A surface crowded with arginines poses a chemical problem: its long, charged side chains are at home in water, and a binder must offer them something in exchange while also fitting the hydrophobic groups and exposed backbone between them. The surface here belongs to an integrase arm-type DNA-binding domain-containing protein from Rhodobacterales, and its partner is a helical minibinder of 86 residues. All structures and binding outcomes below are computed, not measured.

Target sequence: MPSLRLTRKSVDALPLTTAGQEFYRDDILRGFGVRVGTRSKVFFAEGQVDRQTKRVSIGRADVIAVDVARKRALGLLSAMAAGRDPSADRRALRS

Starting binder: QNIYEIIYAKPFVDNEVIQIAQDVVADYPEEIDINLLIKLLNAKTEIEFYKALLEMMRDIDKKLGGKDKDILNYIKQVEKALKKAQ

Backbone model:
Amino acid sequence: MPSLRLTRKSVDALPLTTAGQEFYRDDILRGFGVRVGTRSKVFFAEGQVDRQTKRVSIGRADVIAVDVARKRALGLLSAMAAGRDPSADRRALRS
Amino acid sequence: QNIYEIIYAKPFVDNEVIQIAQDVVADYPEEIDINLLIKLLNAKTEIEFYKALLEMMRDIDKKLGGKDKDILNYIKQVEKALKKAQ
């Protein structure tokens, strides 16, 4: 999947899908992206936690600015890279 | 405090169902009943979460007249997950 620089203009230019979802990756911050569906565009952070790919939604593109979403994604991705589940210390909550 | 992160923080819920819940909240903002959303966010077990999510999604499906294929597909996936958890 090609990366693009996520900006207000580039995100606005992405067409909604007619079915299913399309994923676009930010070329500035690895792991930051936008999910484009039939109804909305949603920024997300995606990383590896315990060798499992996890995606956390940040906010809709019509509600949150791209730069704000990218900053939040950095925090989420940093927590994932340190092996911490953003929701809690990994799996420890299940114990 | 962000709704998506509260959903993500549910420690007992399968990753696939977490993604569905986040996608539903993001994609159906005008159809979501706030009381059903609050019930979902307050769920304390896997089964409570799945049942609350189904109640919310079925309400969305009703409001959309049964014509939204994405919500129907999400309902089937969460029904399967609930059956396995029971």

Every edit is to the binder. Each variant is built on the running best and compared with it.

Binder P11 lies in a loop with no steady target contact, and L64 in helix 4 grazes target R39. What do P11S and L64K do together?

Prediction: Binding is about unchanged, and the running best stays. S11 makes no steady contact either, K64 puts a positive charge near target R39, and binder A9 leaves target S87, all at no evident net cost.

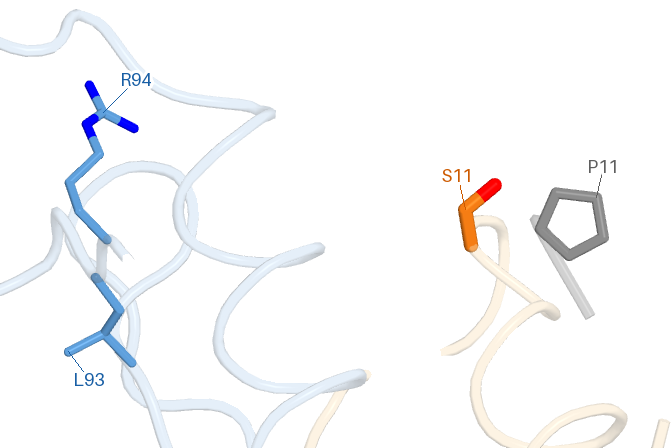
P11S near target L93 and R94, with the old side chain in gray, the new one in orange and target residues in blue. In every panel, a dashed line is a polar contact in that particular model; a bond that most other predictions lack is treated as absent in the text.

Y4, in the binder's first helix, rests against target strand residues S57 and I58. How does Y4V fare?

Prediction: This is a much poorer predicted binder, with no reliable placement on the target. Valine is probably too short to cover the strand as the ring does.

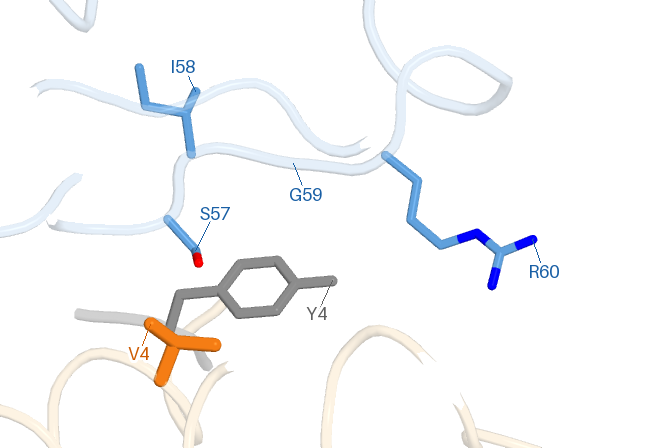
Y4V with target S57, I58, G59 and R60.

Binder loop residue N2 hydrogen-bonds to the backbone of target I58. What follows from N2H?

Prediction: The variant is an equally good predicted binder and is not kept. H2 has no lasting contact, so the original bond seems dispensable.

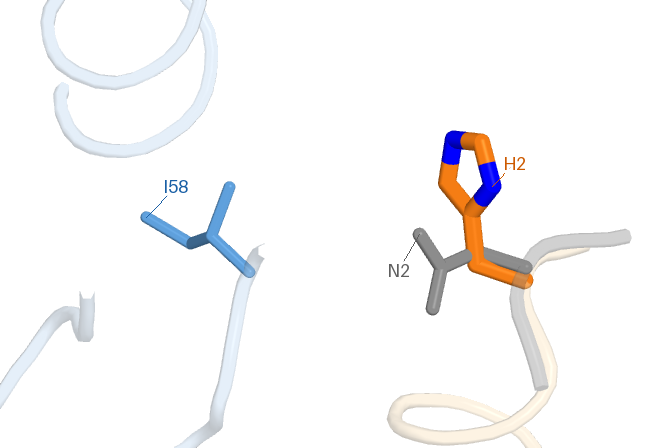
N2H beside target I58.

A9, in binder helix 1, sits against target S87. What is the effect of A9S?

Prediction: A9S makes a better predicted binder and becomes the running best. Serine only brushes S87, so the contacts do not explain the gain.

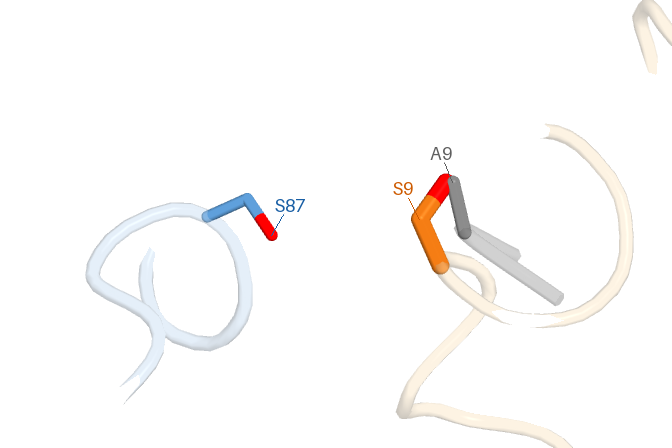
A9S beside target S87.

In binder helix 2, N15 hydrogen-bonds to the backbone of target T53. What happens with N15D?

Prediction: The result is a poorer predicted binder. D15 forms a salt bridge with target K54, and binder Y4 gains contact with target G59. However, binder Q22 and A26 lose hydrogen bonds to the target backbone, and binder D23 loses its bridge to target R55. The new charge pair may come at the expense of how helix 2 sits.

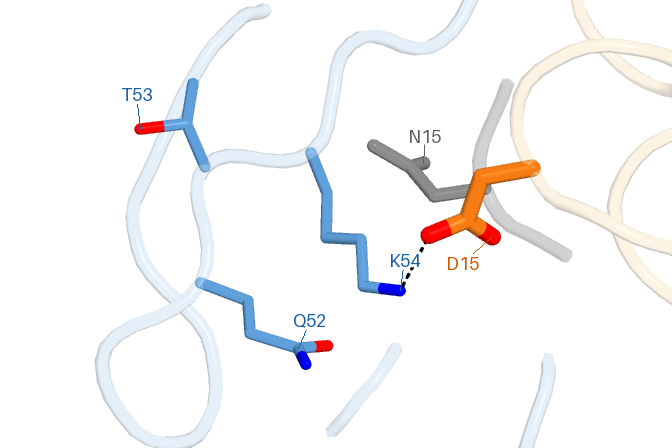
N15D with target Q52, T53 and K54.

Binder E5 pairs with target R72, and N15 bonds to target T53. Binder D27, in helix 2, bridges to target R35 and hydrogen-bonds to target R39 and S40. How do E5W, N15Q and D27W fare together?

Prediction: They give a far poorer predicted binder with no dependable pose. Replacing two arginine-paired acids with bulky rings is a plausible cause, though no single edit can be blamed.

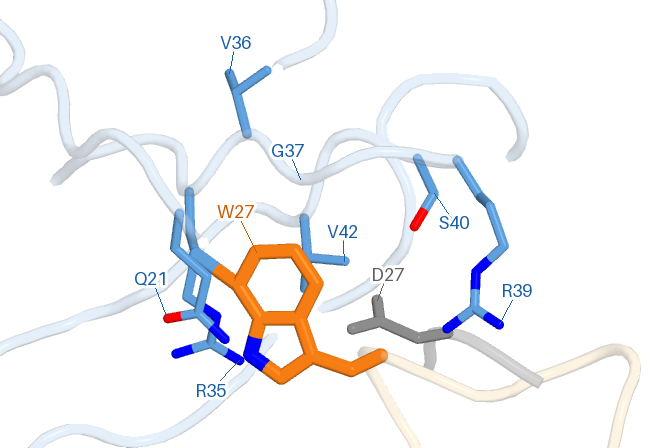
D27W among target residues including R35, R39, S40 and V42.

Y8, in binder helix 1, lies against target K54 and V56. What if Y8S joins N15G and D27G, at the two polar contacts just described?

Prediction: Again the variant is a much poorer predicted binder, and its position is uncertain. Three contacting side chains shrink or vanish at once, and the glycines may also loosen helix 2.

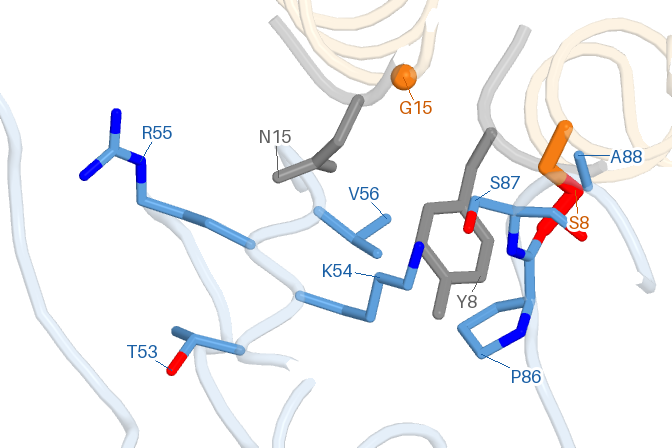
Y8S and N15G with target residues including T53, K54, R55 and V56.

Binder Y4 covers target S57 and I58, L64 skims target R39, and Y74 in helix 5 hydrogen-bonds to target Q21. What comes of Y4Q, L64V and Y74T?

Prediction: A far poorer predicted binder emerges, without a convincing docked arrangement. Losing the ring at position 4 could be enough, judging by Y4V, but the other edits may contribute.

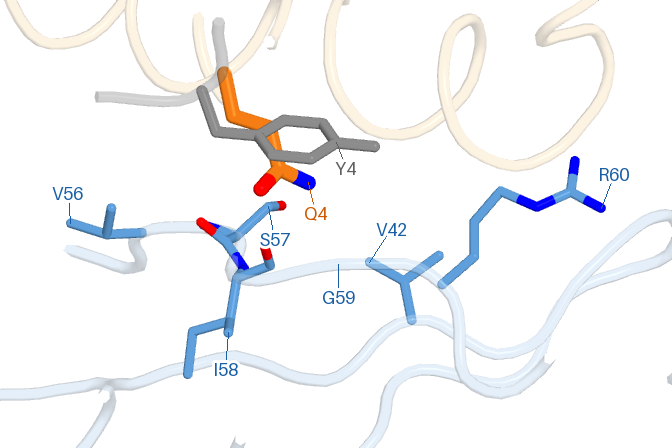
Y4Q, with the variant laid onto the earlier design's pose, near target V56, S57, I58 and G59.

D23, in binder helix 2, bridges to target R35 and R55 and shares target Q21 with binder Y74 as a hydrogen-bond partner. How do D23S and Y74I perform?

Prediction: The pair makes a much poorer predicted binder. Neither new residue holds a steady contact. Serine probably falls short of its partners, and isoleucine has no side-chain group for hydrogen bonding.

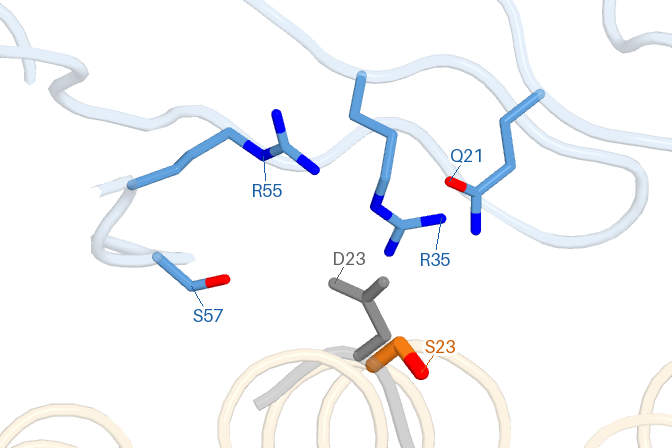
D23S with target Q21, R35, R55 and S57.

Binder N15 still bonds to the backbone of target T53. What does N15R do?

Prediction: It is a poorer predicted binder. R15 brings like charge close to target K54. Binder Y4 gains target G59, but the links from binder D23 to target R55 and from binder Y74 to target Q21 disappear. Since aspartate also does worse, repulsion is unlikely to be the whole story, and neutral asparagine may simply fit better.

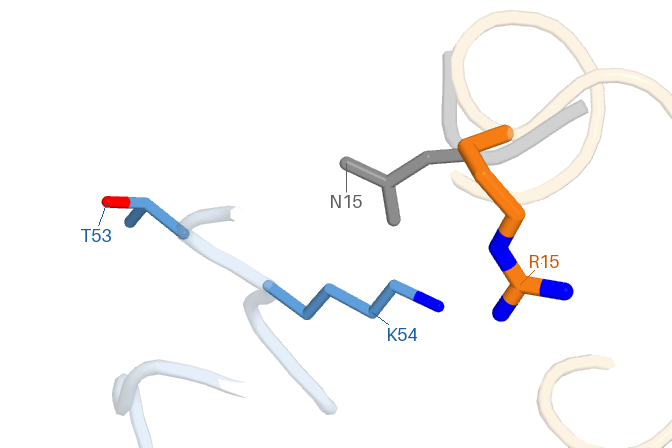
N15R with target T53 and K54.

Q22, in binder helix 2, lies against target S57 and hydrogen-bonds to its side chain and backbone. What is the outcome of Q22E?

Prediction: Despite the similar shape, this is a far poorer predicted binder. E22 keeps the S57 contacts and binder Y4 gains target G59, but binder E5, D23 and Y74 lose their links to target R72, R55 and Q21, respectively. Glutamate lacks glutamine's hydrogen-bond donor and may be costly to bury against a strand.

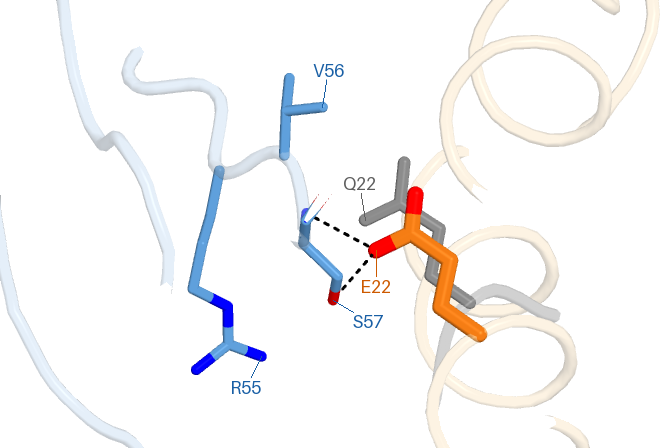
Q22E with target R55, V56 and S57.

Binder D27 engages target R35 by charge, and R39 and S40 by hydrogen bonds. How does D27S fare alone?

Prediction: The variant is a much poorer predicted binder. S27 keeps both hydrogen bonds and rests against R39, but the R35 salt bridge goes, as does the bridge from binder D23 to target R55. This suggests that the carboxylate matters beyond its hydrogen bonding.

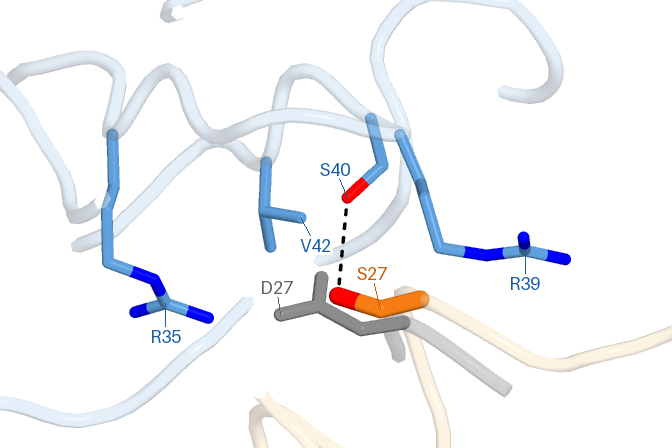
D27S with target R35, R39, S40 and V42.

Binder P29 in helix 2 leans on target R60, I38 in helix 3 has no steady contact, and D70 in helix 5 hydrogen-bonds to target T38. What do P29E, I38K and D70E bring?

Prediction: Together they make a better predicted binder, and all three enter the running best. E29 and its binder neighbor E30 form salt bridges with R60. The longer E70 reaches the backbone of target G20 while lying against T38. K38 makes no steady contact, and binder Y4 gains target G59. Charge pairing and added reach are both plausible reasons, but their shares cannot be separated.

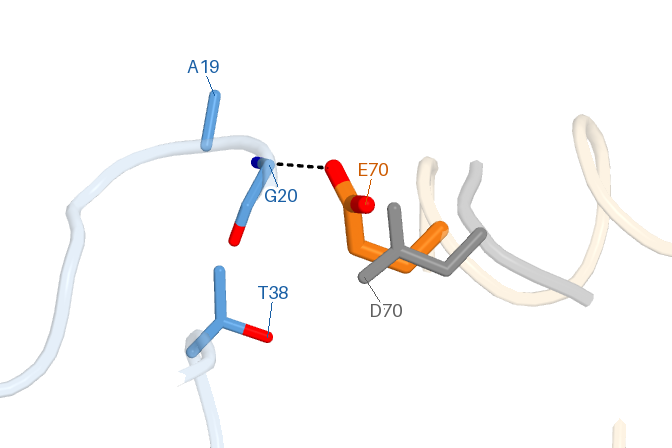
D70E with target A19, G20 and T38.

Binder P11 now grazes target R90, while D23 contacts target Q21, R35 and R55. What results from P11D with D23N?

Prediction: This is a better predicted binder, and both edits are carried forward. N23 gives up the salt bridges but hydrogen-bonds to Q21 and R35 and still rests on R35. D11 has no steady contact, and binder Y4 and Y74 lose their links to target G59 and Q21, respectively. Position 23 may need reach and hydrogen bonding more than charge, although P11D could account for the gain.

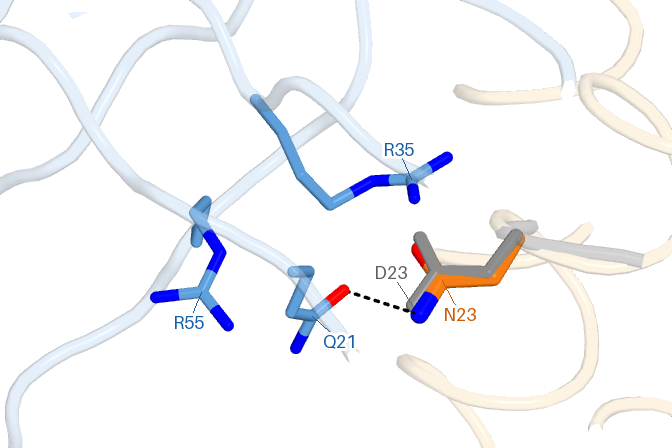
D23N with target Q21, R35 and R55.

Binder Y4 continues to lie on target S57 and I58. What about Y4W?

Prediction: Tryptophan yields a far poorer predicted binder. It touches S57, I58 and also G59, so the contacts do not explain the loss. With valine also faring badly, the site appears to suit tyrosine's particular shape.

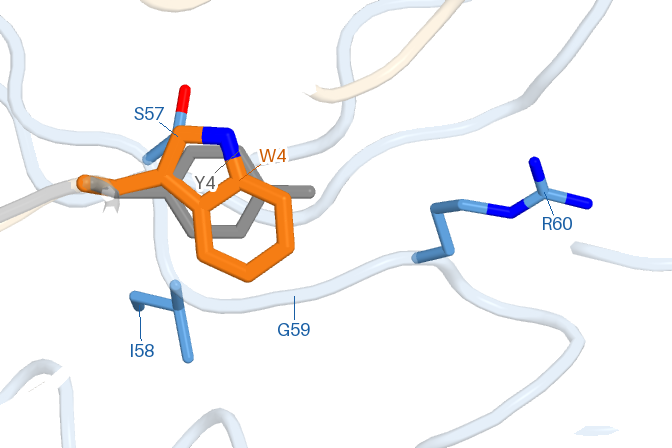
Y4W with target S57, I58, G59 and R60.

Binder Y8 lies on target K54 and V56, Q19 in helix 2 hydrogen-bonds to the side chain and backbone of target R55, and Y74 brushes target Q21. How do Y8F, Q19L and Y74F fare?

Prediction: The variant is a much poorer predicted binder, and its pose shifts. F8 moves to target R90 and R94, L19 only skims target V56 and S87, and F74 has no steady contact. Binder N23 and E70 also lose contacts. Each edit removes a polar group, and those groups may collectively hold the helices in register.

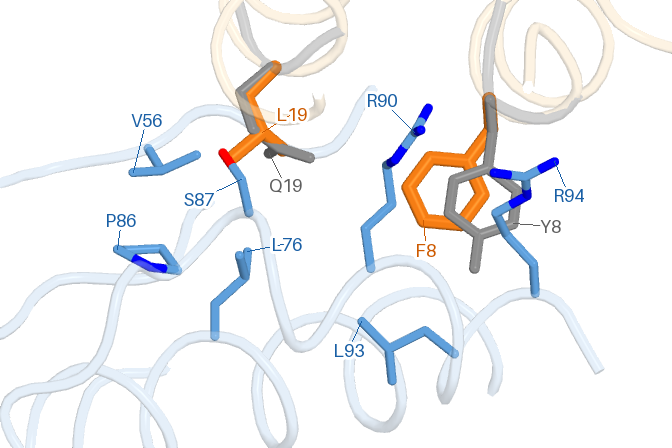
Y8F and Q19L, with the old binder laid onto the new pose, near target V56, S87, R90 and R94.

Binder N15 now only grazes target T53 and K54, while E70 touches target G20 and T38. What do N15R and E70N do?

Prediction: They produce a far poorer predicted binder. R15 again sits near the like charge of K54, and the shorter N70 hydrogen-bonds to T38 but no longer to G20. N15R was unfavorable on its own earlier, so the cost of E70N is uncertain.

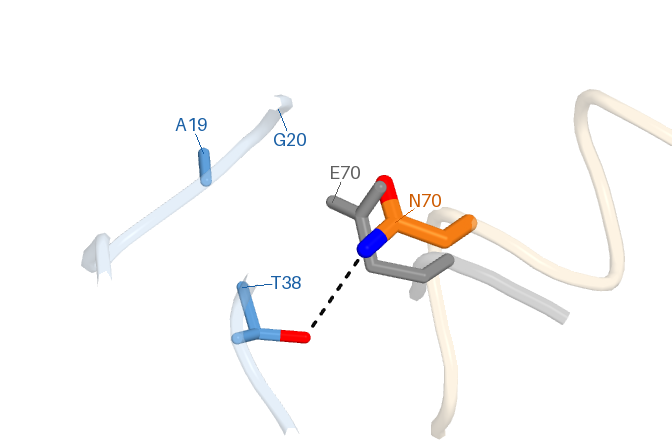
E70N with target A19, G20 and T38.

The best design overall carries A9S, P11D, D23N, P29E, I38K and D70E. It is a far better predicted binder than the start, with a confidently modelled interface.

Final binder: QNIYEIIYSKDFVDNEVIQIAQNVVADYEEEIDINLLKKLLNAKTEIEFYKALLEMMRDIDKKLGGKDKEILNYIKQVEKALKKAQ

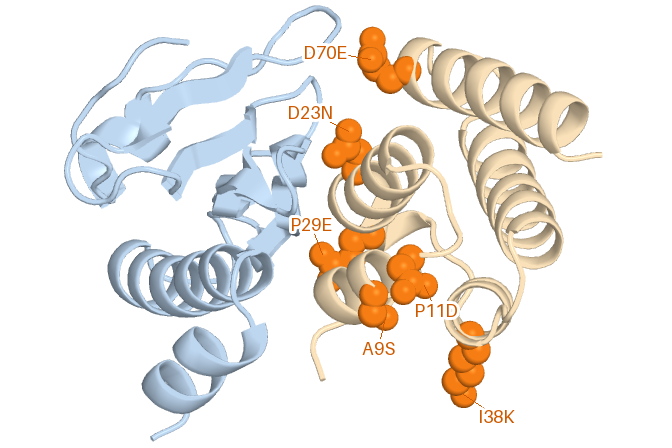
The final complex, with the target in pale blue, the binder in pale orange and side chains that differ from the start as orange spheres.

For this target, the predictions favor a binder with tyrosine at position 4 over target S57 and I58, neutral glutamine at 22 against target S57, and aspartate at 27 paired with target R35. Single edits support each of these. Evidence from combined edits also favors keeping binder Y8 on target K54 and V56, Q19 on target R55, and N23 between target Q21 and R35. Around that core, the favored design has glutamate at 29 for target R60, glutamate at 70 reaching target G20, and two untested acids, E31 and D68, beside target R39. Serine is favored at binder position 9 for no clear reason, while position 2 appears tolerant.

The predictions argue against resizing binder Y4, placing either charge at 15, making 22 acidic, or stripping polar groups from the contact face. Even on this arginine-rich surface, acids suit particular positions, and neutral amides are favored along the target's exposed strand.